The site on this target, an ACT domain-containing protein from Floricoccus, poses a mixed chemical problem. An exposed strand offers backbone hydrogen bonds, while the neighbouring helix sets greasy side chains among glycines and charged arginines. The binder is a 91-residue minibinder. All structures and outcomes here are computed, not measured, with each effect judged by comparing modelled interfaces.

Target sequence: MTIDTEFPVHKLKALLSNKAGVLGRVMTVLTRMQVNVLSVHADVTENPDISEIIFTFTENNKGETELVSKQLRRQVDVLDVENLTEY

Starting binder: MESSEEFRRRLRAHVEPLKEFLIEKIKKNGAGSVSVNVSALTEEIARKFGFSLDESRVVLAAAISYLLHGEKDFEVTLEAAADVLEEFLNQ

This is the structural model for those sequences.
């Protein structure tokens, strides 16, 4: 059986402030880290000023999902990040 | 560099076609919920409107935000995207 050499798909949940440009800034951070974002699922929360964004993505190097999470948490208007990747 | 000014000019020239295209392509799952195939749609925006992939990513993020939150005006949302790109290019 051939082992697939492609990077696995990762999933993060982020809580973002509901402001213009916040999601775009998140996307540029991910680009700078060479993260390939595959999909976004976005929902408003019960707080109209906060949205829940679930990203799926691949990385160039294995095991960097926690670094991505940490970098996102440092951004203004990123209120929380949870790694949802299943092993 | 000069790409930021060119990007703003193209955004302003394409506001309505971009809006029509992205509203058609982004799946609304009801009020306050959207789902997007980011990799495919980013490439499609780049191809259809002649943006770079970086430009297309910020345009797509603006469209998601617009549709998710019912923001005032798509053009205003696109101007915020241009600001984000300019910040990105200056780093």
């Amino acid at each position: 059986m051939t082992i697939d050499t492609e990077f696995p798909v990762h999933k993060l949940k982020a809580l973002l402030s509901n402001k213009a440009g916040v999601l775009g800034r998140v996307m540029t951070v991910l680009t700078r880290m060479q993260v390939n974002v595959l999909s976004v699922h976005a929902d408003v929360t019960e707080n109209p000023d906060i949205s829940e964004i679930i990203f799926t993505f691949t990385e160039n190097n294995k095991g960097e999902t926690e670094l991505v999470s940490k970098q996102l948490r440092r951004q203004v208007d990123v209120l929380d990040v949870e790694n949802l990747t299943e092993y | 560099m000069e790409s930021s000014e060119e990007f703003r000019r193209r955004l302003r020239a394409h506001v309505e076609p971009l809006k029509e295209f992205l509203i058609e392509k982004i799946k609304k799952n009801g009020a306050g919920s959207v789902s997007v195939n980011v990799s495919a749609l980013t490439e499609e925006i780049a191809r259809k409107f002649g943006f770079s992939l970086d430009e297309s990513r910020v345009v797509l993020a603006a469209a998601i935000s617009y549709l998710l939150h019912g923001e005032k005006d798509f053009e205003v949302t696109l101007e915020a995207a241009a600001d984000v790109l300019e910040e990105f290019l200056n780093q």

At the start, binder residues 32 to 39 run along the target's strand, and the binder's third and fourth helices cover the helical side. Each round applies swaps to the incumbent, the best design so far.

## Round 1

Ser35Ala + Phe88Trp makes predicted binding weaker. Ala35, on the binder's pairing strand, still touches target His41 but lacks serine's hydrogen-bonding hydroxyl. Trp88, on the fourth helix, covers target Thr28 and Arg32 as phenylalanine did. Either swap could be responsible.

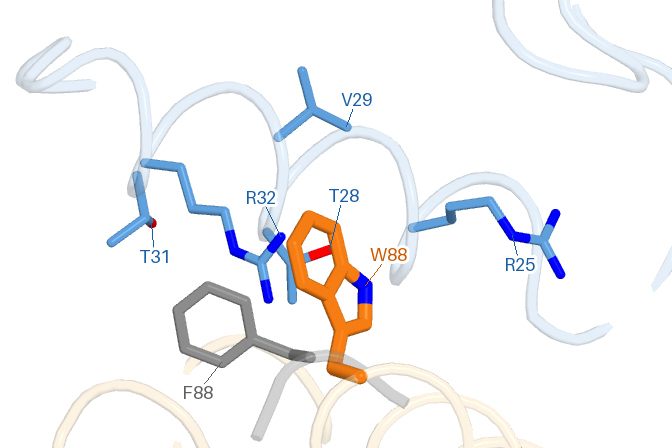
Phe88Trp near target Thr28 and Arg32, with the old side chain gray, the new one orange and target residues blue. Dashes in these pictures mark polar contacts in a single prediction; the text goes by what most predictions agree on, which may be fewer bonds.

## Round 2

With His69Asn + Phe88Tyr, computed binding goes up, and both swaps are kept. Asn69 preserves histidine's hydrogen bond to target Asn18 but drops the one to target Ser51. Tyr88 retains the ring's packing and adds a backbone-mediated hydrogen bond with target Arg32, while binder Gln91 loses its own. The added bond may help, though neither swap is isolated.

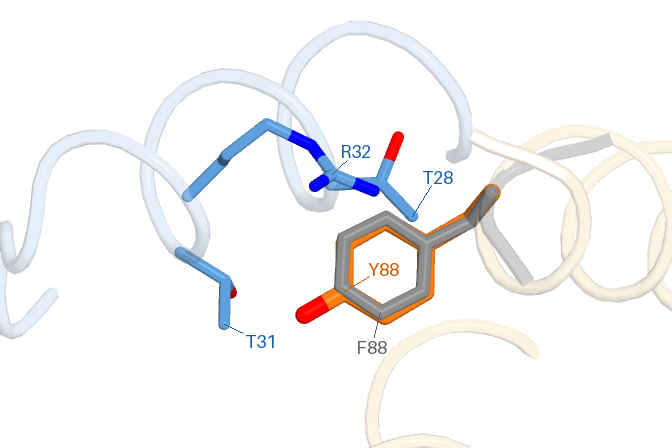
Phe88Tyr beside target Thr28, Thr31 and Arg32.

## Round 3

Predicted binding is weaker for Ser33Asn + Val34Ile + Gln91His. Asn33 trades a hydrogen bond to target Asp43 for contact with target His41, and binder Gly32 loses its backbone bond to target Val44. Ile34 stays paired, and position 91 remains marginal. A frayed end of the strand pairing is a plausible cause.

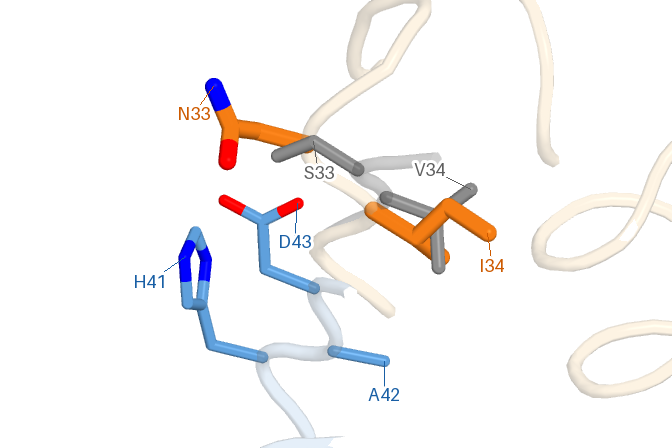
Val34Ile and Ser33Asn opposite target His41, Ala42 and Asp43.

## Round 4

Ser33Leu + Gln91Met lowers computed binding. Leucine rests against target Asp43 but cannot hydrogen-bond to its carboxylate. The binder's Gly32 and Asn69 also lose hydrogen bonds, and Met91's new packing on target Arg32 apparently does not compensate.

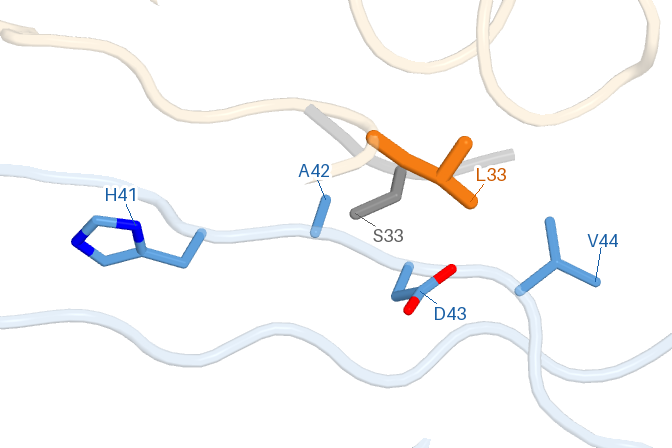
Ser33Leu beside target Asp43.

## Round 5

Computed binding drops sharply with Asn29Ser + Asn69Asp + Glu87Ser. Asp69 only grazes target Asn18, and Ser87, short and uncharged, gives up the salt bridge to target Arg25. Position 29 is off the interface. The binder's Ser35 and Tyr88 lose hydrogen bonds too, so the cost may be spread widely.

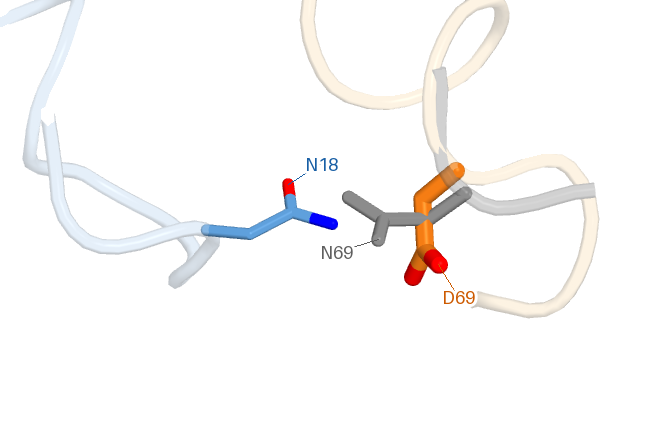
Asn69Asp near target Asn18.

## Round 6

Val36Glu + Val38Thr leaves predicted binding far weaker, and the complex cannot be modelled reliably. Previously, both valines made backbone bonds to the target's strand, and Val38 nestled against target Val37, Ser39 and Val40. Charge and polarity probably suit this largely hydrophobic spot poorly.

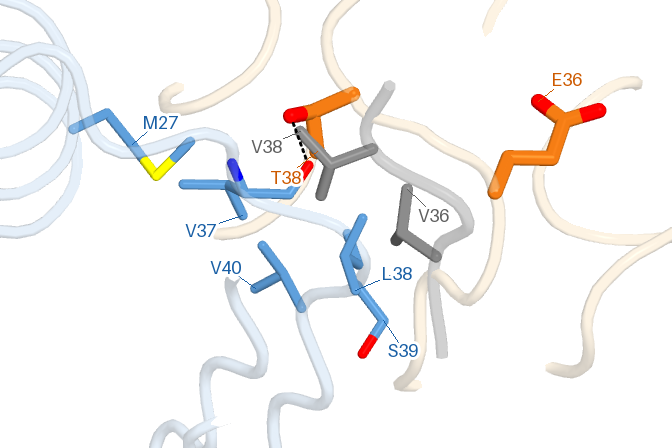
Val38Thr and Val36Glu near target Val37, Leu38 and Val40.

## Round 7

Ser39Glu + Thr77Tyr strengthens predicted binding, and the pair joins the incumbent. Glu39 keeps serine's backbone bond to target Leu38. On the fourth helix, Tyr77 reaches target Ala20, where threonine made no lasting contact. Covering that methyl group may explain the gain, which comes despite binder Asn69 losing its hydrogen bond.

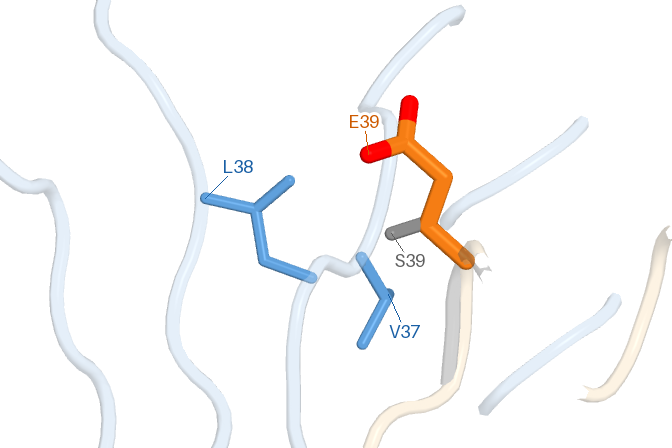
Ser39Glu beside target Val37 and Leu38.

## Round 8

After His14Asn + Tyr88Phe, computed binding is about level, so the incumbent stands. Position 14 lies outside the interface. Phe88 adds target Arg25 and Val29 to the ring's contacts without a net benefit, suggesting that the tyrosine hydroxyl is dispensable here.

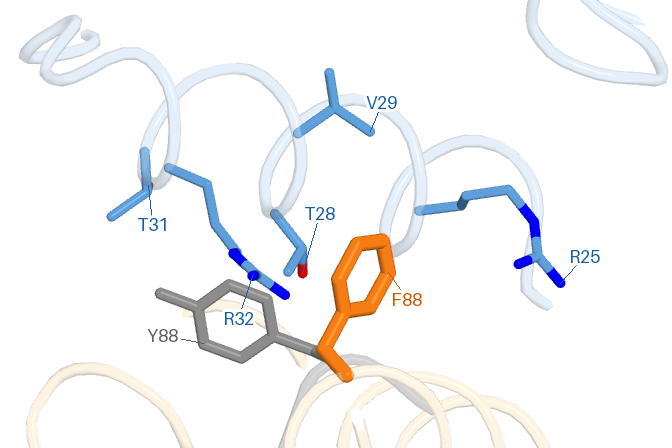
Tyr88Phe among target Arg25, Thr28, Val29 and Arg32.

## Round 9

Predicted binding is much weaker with Ile64Pro + Leu68Phe. Position 64 moves from target Leu23 to target Val40, and Phe68 extends leucine's contacts to target Val44 and Ser51. The binder shifts, and its Ala61 and Val38 lose packing. Proline may distort the third helix, or the larger ring may displace it.

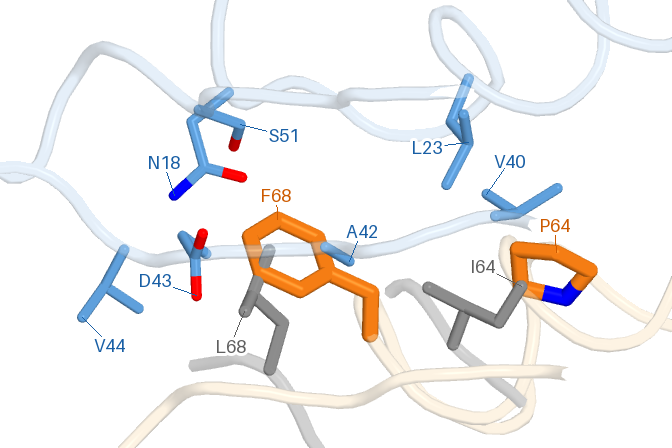
Leu68Phe and Ile64Pro with target Leu23, Val40, Ala42 and Val44.

## Round 10

Tyr77Glu + Val84Phe sends computed binding far down. Glu77 still meets target Ala20, now with a charged side chain. Phe84 loses valine's contact with target Gly24, and binder Glu87 loses its salt bridge. Glycines let helices approach closely, so a bulky ring here may push them apart.

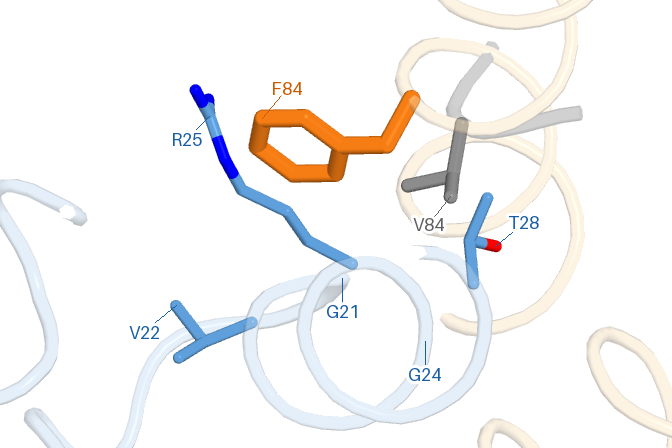
Val84Phe facing target Gly21, Gly24 and Arg25.

## Round 11

Glu16Lys + Val34Ile + Leu53Pro leaves predicted binding essentially unchanged and is not adopted. Positions 16 and 53 make no stable target contact, and Ile34 keeps the backbone bond to target Ala42. The binder's Gly32, Ser33 and Glu39 lose hydrogen bonds, perhaps offset by extra packing from its Val38.

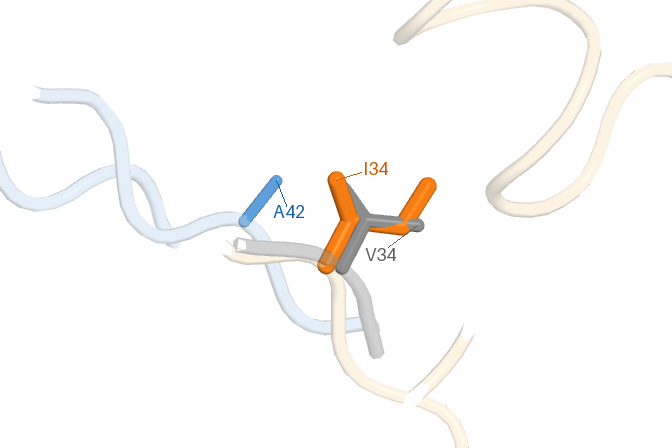
Val34Ile opposite target Ala42.

## Round 12

Computed binding rises with Gly32Thr + Val58Leu + Ser65Thr, and all three carry forward. Thr32 keeps glycine's backbone bond to target Val44, packs against that residue and hydrogen-bonds to target Asp43. On the third helix, formerly marginal positions engage: Leu58 meets target Gly24 and Thr65 meets target Lys19. Binder Asn69 regains its hydrogen bond. Any of these could contribute.

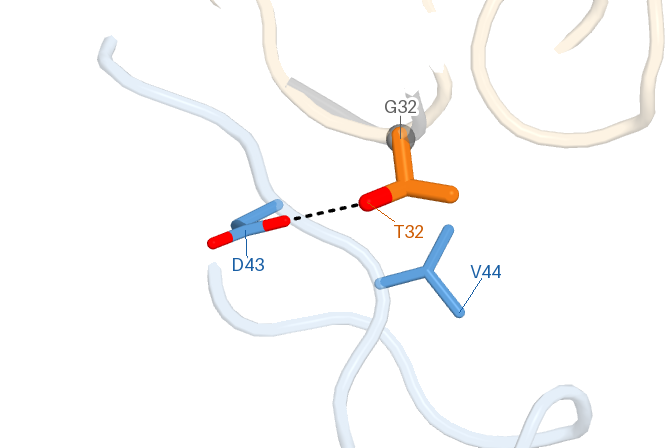
Gly32Thr beside target Asp43 and Val44.

## Round 13

Leu58Ala + Ala80Leu weakens predicted binding greatly. Ala58 no longer reaches target Gly24, while Leu80 puts more bulk against target Ala20. The binder's Asn69 hydrogen bond and Glu87 salt bridge disappear. A gap at one position and crowding at the other could both contribute.

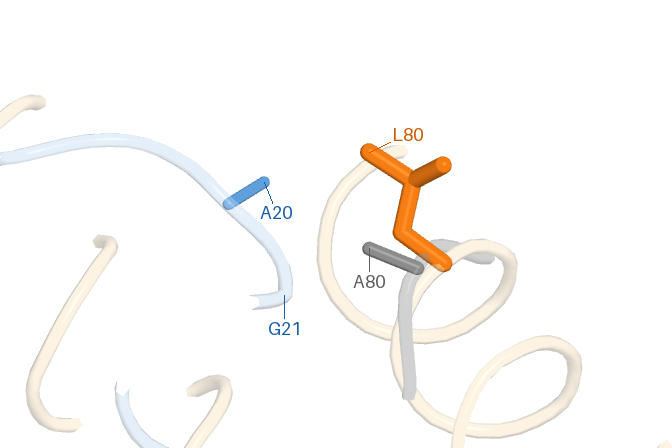
Ala80Leu against target Ala20 and Gly21.

## Round 14

With Val36Tyr + Glu39His + Ile64Tyr, computed binding falls steeply. Tyr36 stays paired with target Val40 and packs on it, but Tyr64 hardly reaches target Leu23, which isoleucine covered. His39 keeps the incumbent's bond to target Asn36 and switches its backbone partner from target Leu38 to Val37. Binder Thr32 leaves target Val44, suggesting that the rings disturb the overall fit.

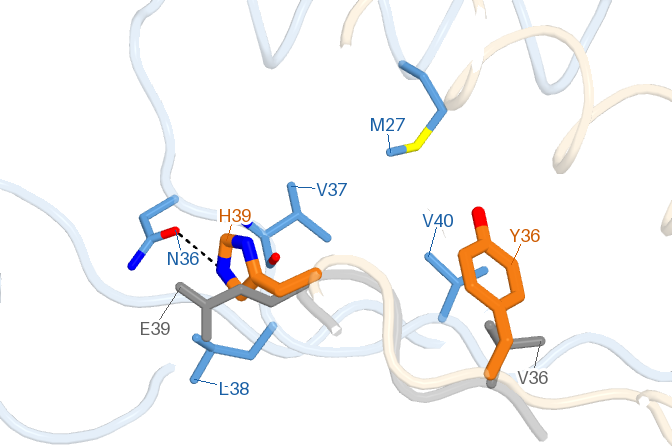
Glu39His and Val36Tyr along target Asn36, Val37, Leu38 and Val40.

## Round 15

Predicted binding is far weaker after Thr32Ile + Ala61Glu. Ile32 holds on to target Val44 but has no hydroxyl for target Asp43. Glu61 brings a carboxylate against target Leu23 and Gly24, where burying charge is probably costly. The binder's Glu39 and Asn69 each lose a hydrogen bond as well.

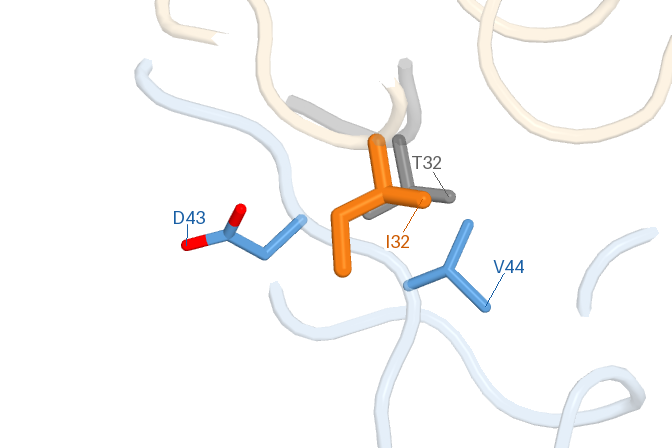
Thr32Ile beside target Asp43 and Val44.

## Round 16

Ser35Glu + Glu71Gly makes little difference to computed binding, and the incumbent stays. Glu35 loses the hydrogen bond to target His41 and only brushes the strand, while loop position 71 is off the interface. That bond therefore seems nonessential.

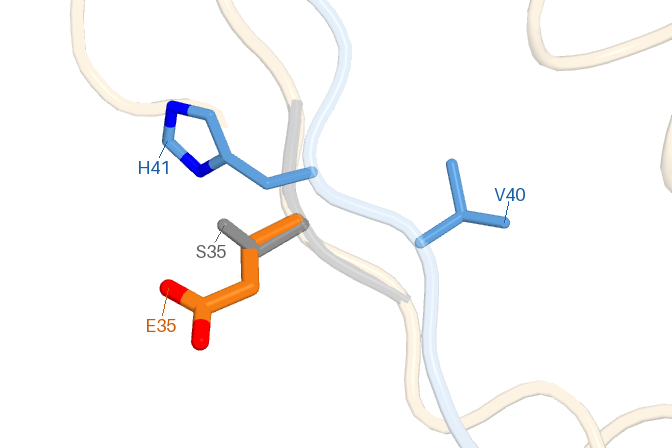
Ser35Glu near target Val40 and His41.

## Round 17

Predicted binding holds steady with Ser35Glu + Arg57Tyr + Tyr88Phe, so none is kept. This time Glu35 does hydrogen-bond to target His41. Tyr57 covers target Met27 and Thr31, improving on arginine's glancing contact. Phe88 packs more broadly but loses its hydrogen bond with target Arg32, which gains a salt bridge to binder Asp54. Gains and losses may cancel.

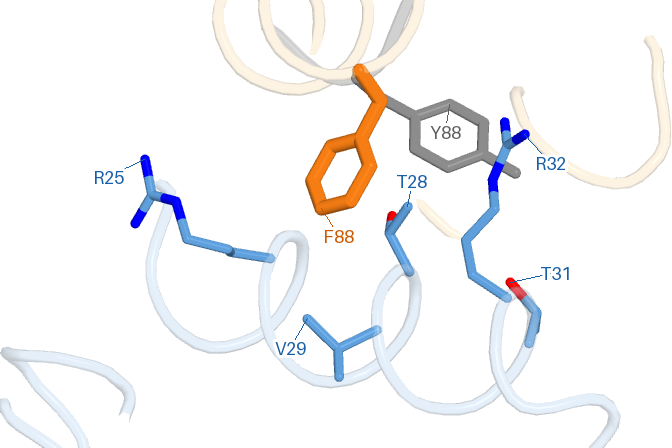
Tyr88Phe with target Arg25, Thr28, Val29 and Arg32.

## Round 18

Computed binding goes down with Thr65Val + Leu68Ile + Val84Leu. Val65 moves from target Lys19 to Leu23, Ile68 loses touch with target Asp43, and binder Asn69 loses its hydrogen bond. Leu84 touches more of the target's helix than valine did, so the contacts alone do not identify the cause.

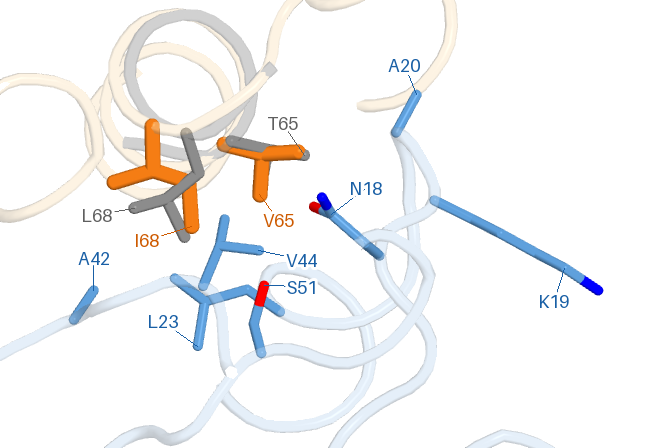
Leu68Ile and Thr65Val among target Lys19, Leu23, Ala42 and Val44.

## Round 19

Glu39Tyr + Glu87Trp + Tyr88Met yields about the same predicted binding and is set aside. Tyr39 keeps its backbone bond but loses the one to target Asn36. Met88 still meets target Thr28 and Arg32. Trp87 replaces the salt bridge with packing on target Arg25 and Thr28, which may compensate.

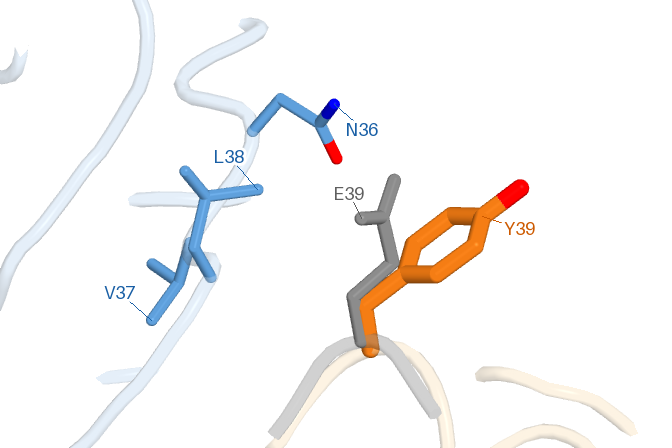
Glu39Tyr beside target Asn36, Val37 and Leu38.

## The resulting design

The best design is the incumbent from round 12, carrying Gly32Thr + Ser39Glu + Val58Leu + Ser65Thr + His69Asn + Thr77Tyr + Phe88Tyr. Its predicted binding is far stronger than the starting binder's, and its interface is modelled with confidence.

Final binder: MESSEEFRRRLRAHVEPLKEFLIEKIKKNGATSVSVNVEALTEEIARKFGFSLDESRLVLAAAITYLLNGEKDFEVYLEAAADVLEEYLNQ

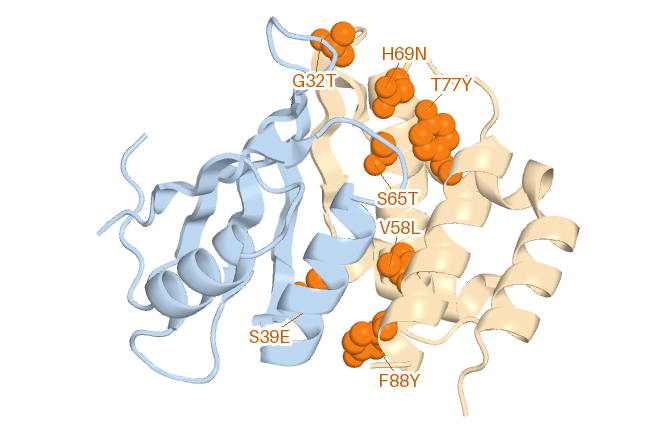
The final complex, with the target pale blue, the binder pale orange and side chains changed from the start as orange spheres.

## What the target wants

Because swaps came in groups, these preferences are inferences. The predictions favor backbone pairing from binder positions 32, 34, 36, 38 and 39 with the target's strand, from Leu38 to Val44. They prefer hydroxyl-bearing Thr32 and Ser33 near target Asp43, and valines at binder 36 and 38.

On the helical side, they favor a close, mostly nonpolar fit: binder Leu58 at target Gly24, Ala61 and Ile64 at target Leu23, Tyr77 and Ala80 at target Ala20, and Val84 at target Gly21. Binder Leu68 covers the strand, with Thr65 and Asn69 meeting the target's loop.

The rim is more forgiving. Binder position 35 accepts serine or glutamate, 39 glutamate or tyrosine, 87 glutamate or tryptophan, and 88 tyrosine, phenylalanine or methionine.

The predictions argue against charge at binder 36 or 61, proline or tyrosine at 64, and extra bulk at 80 or 84.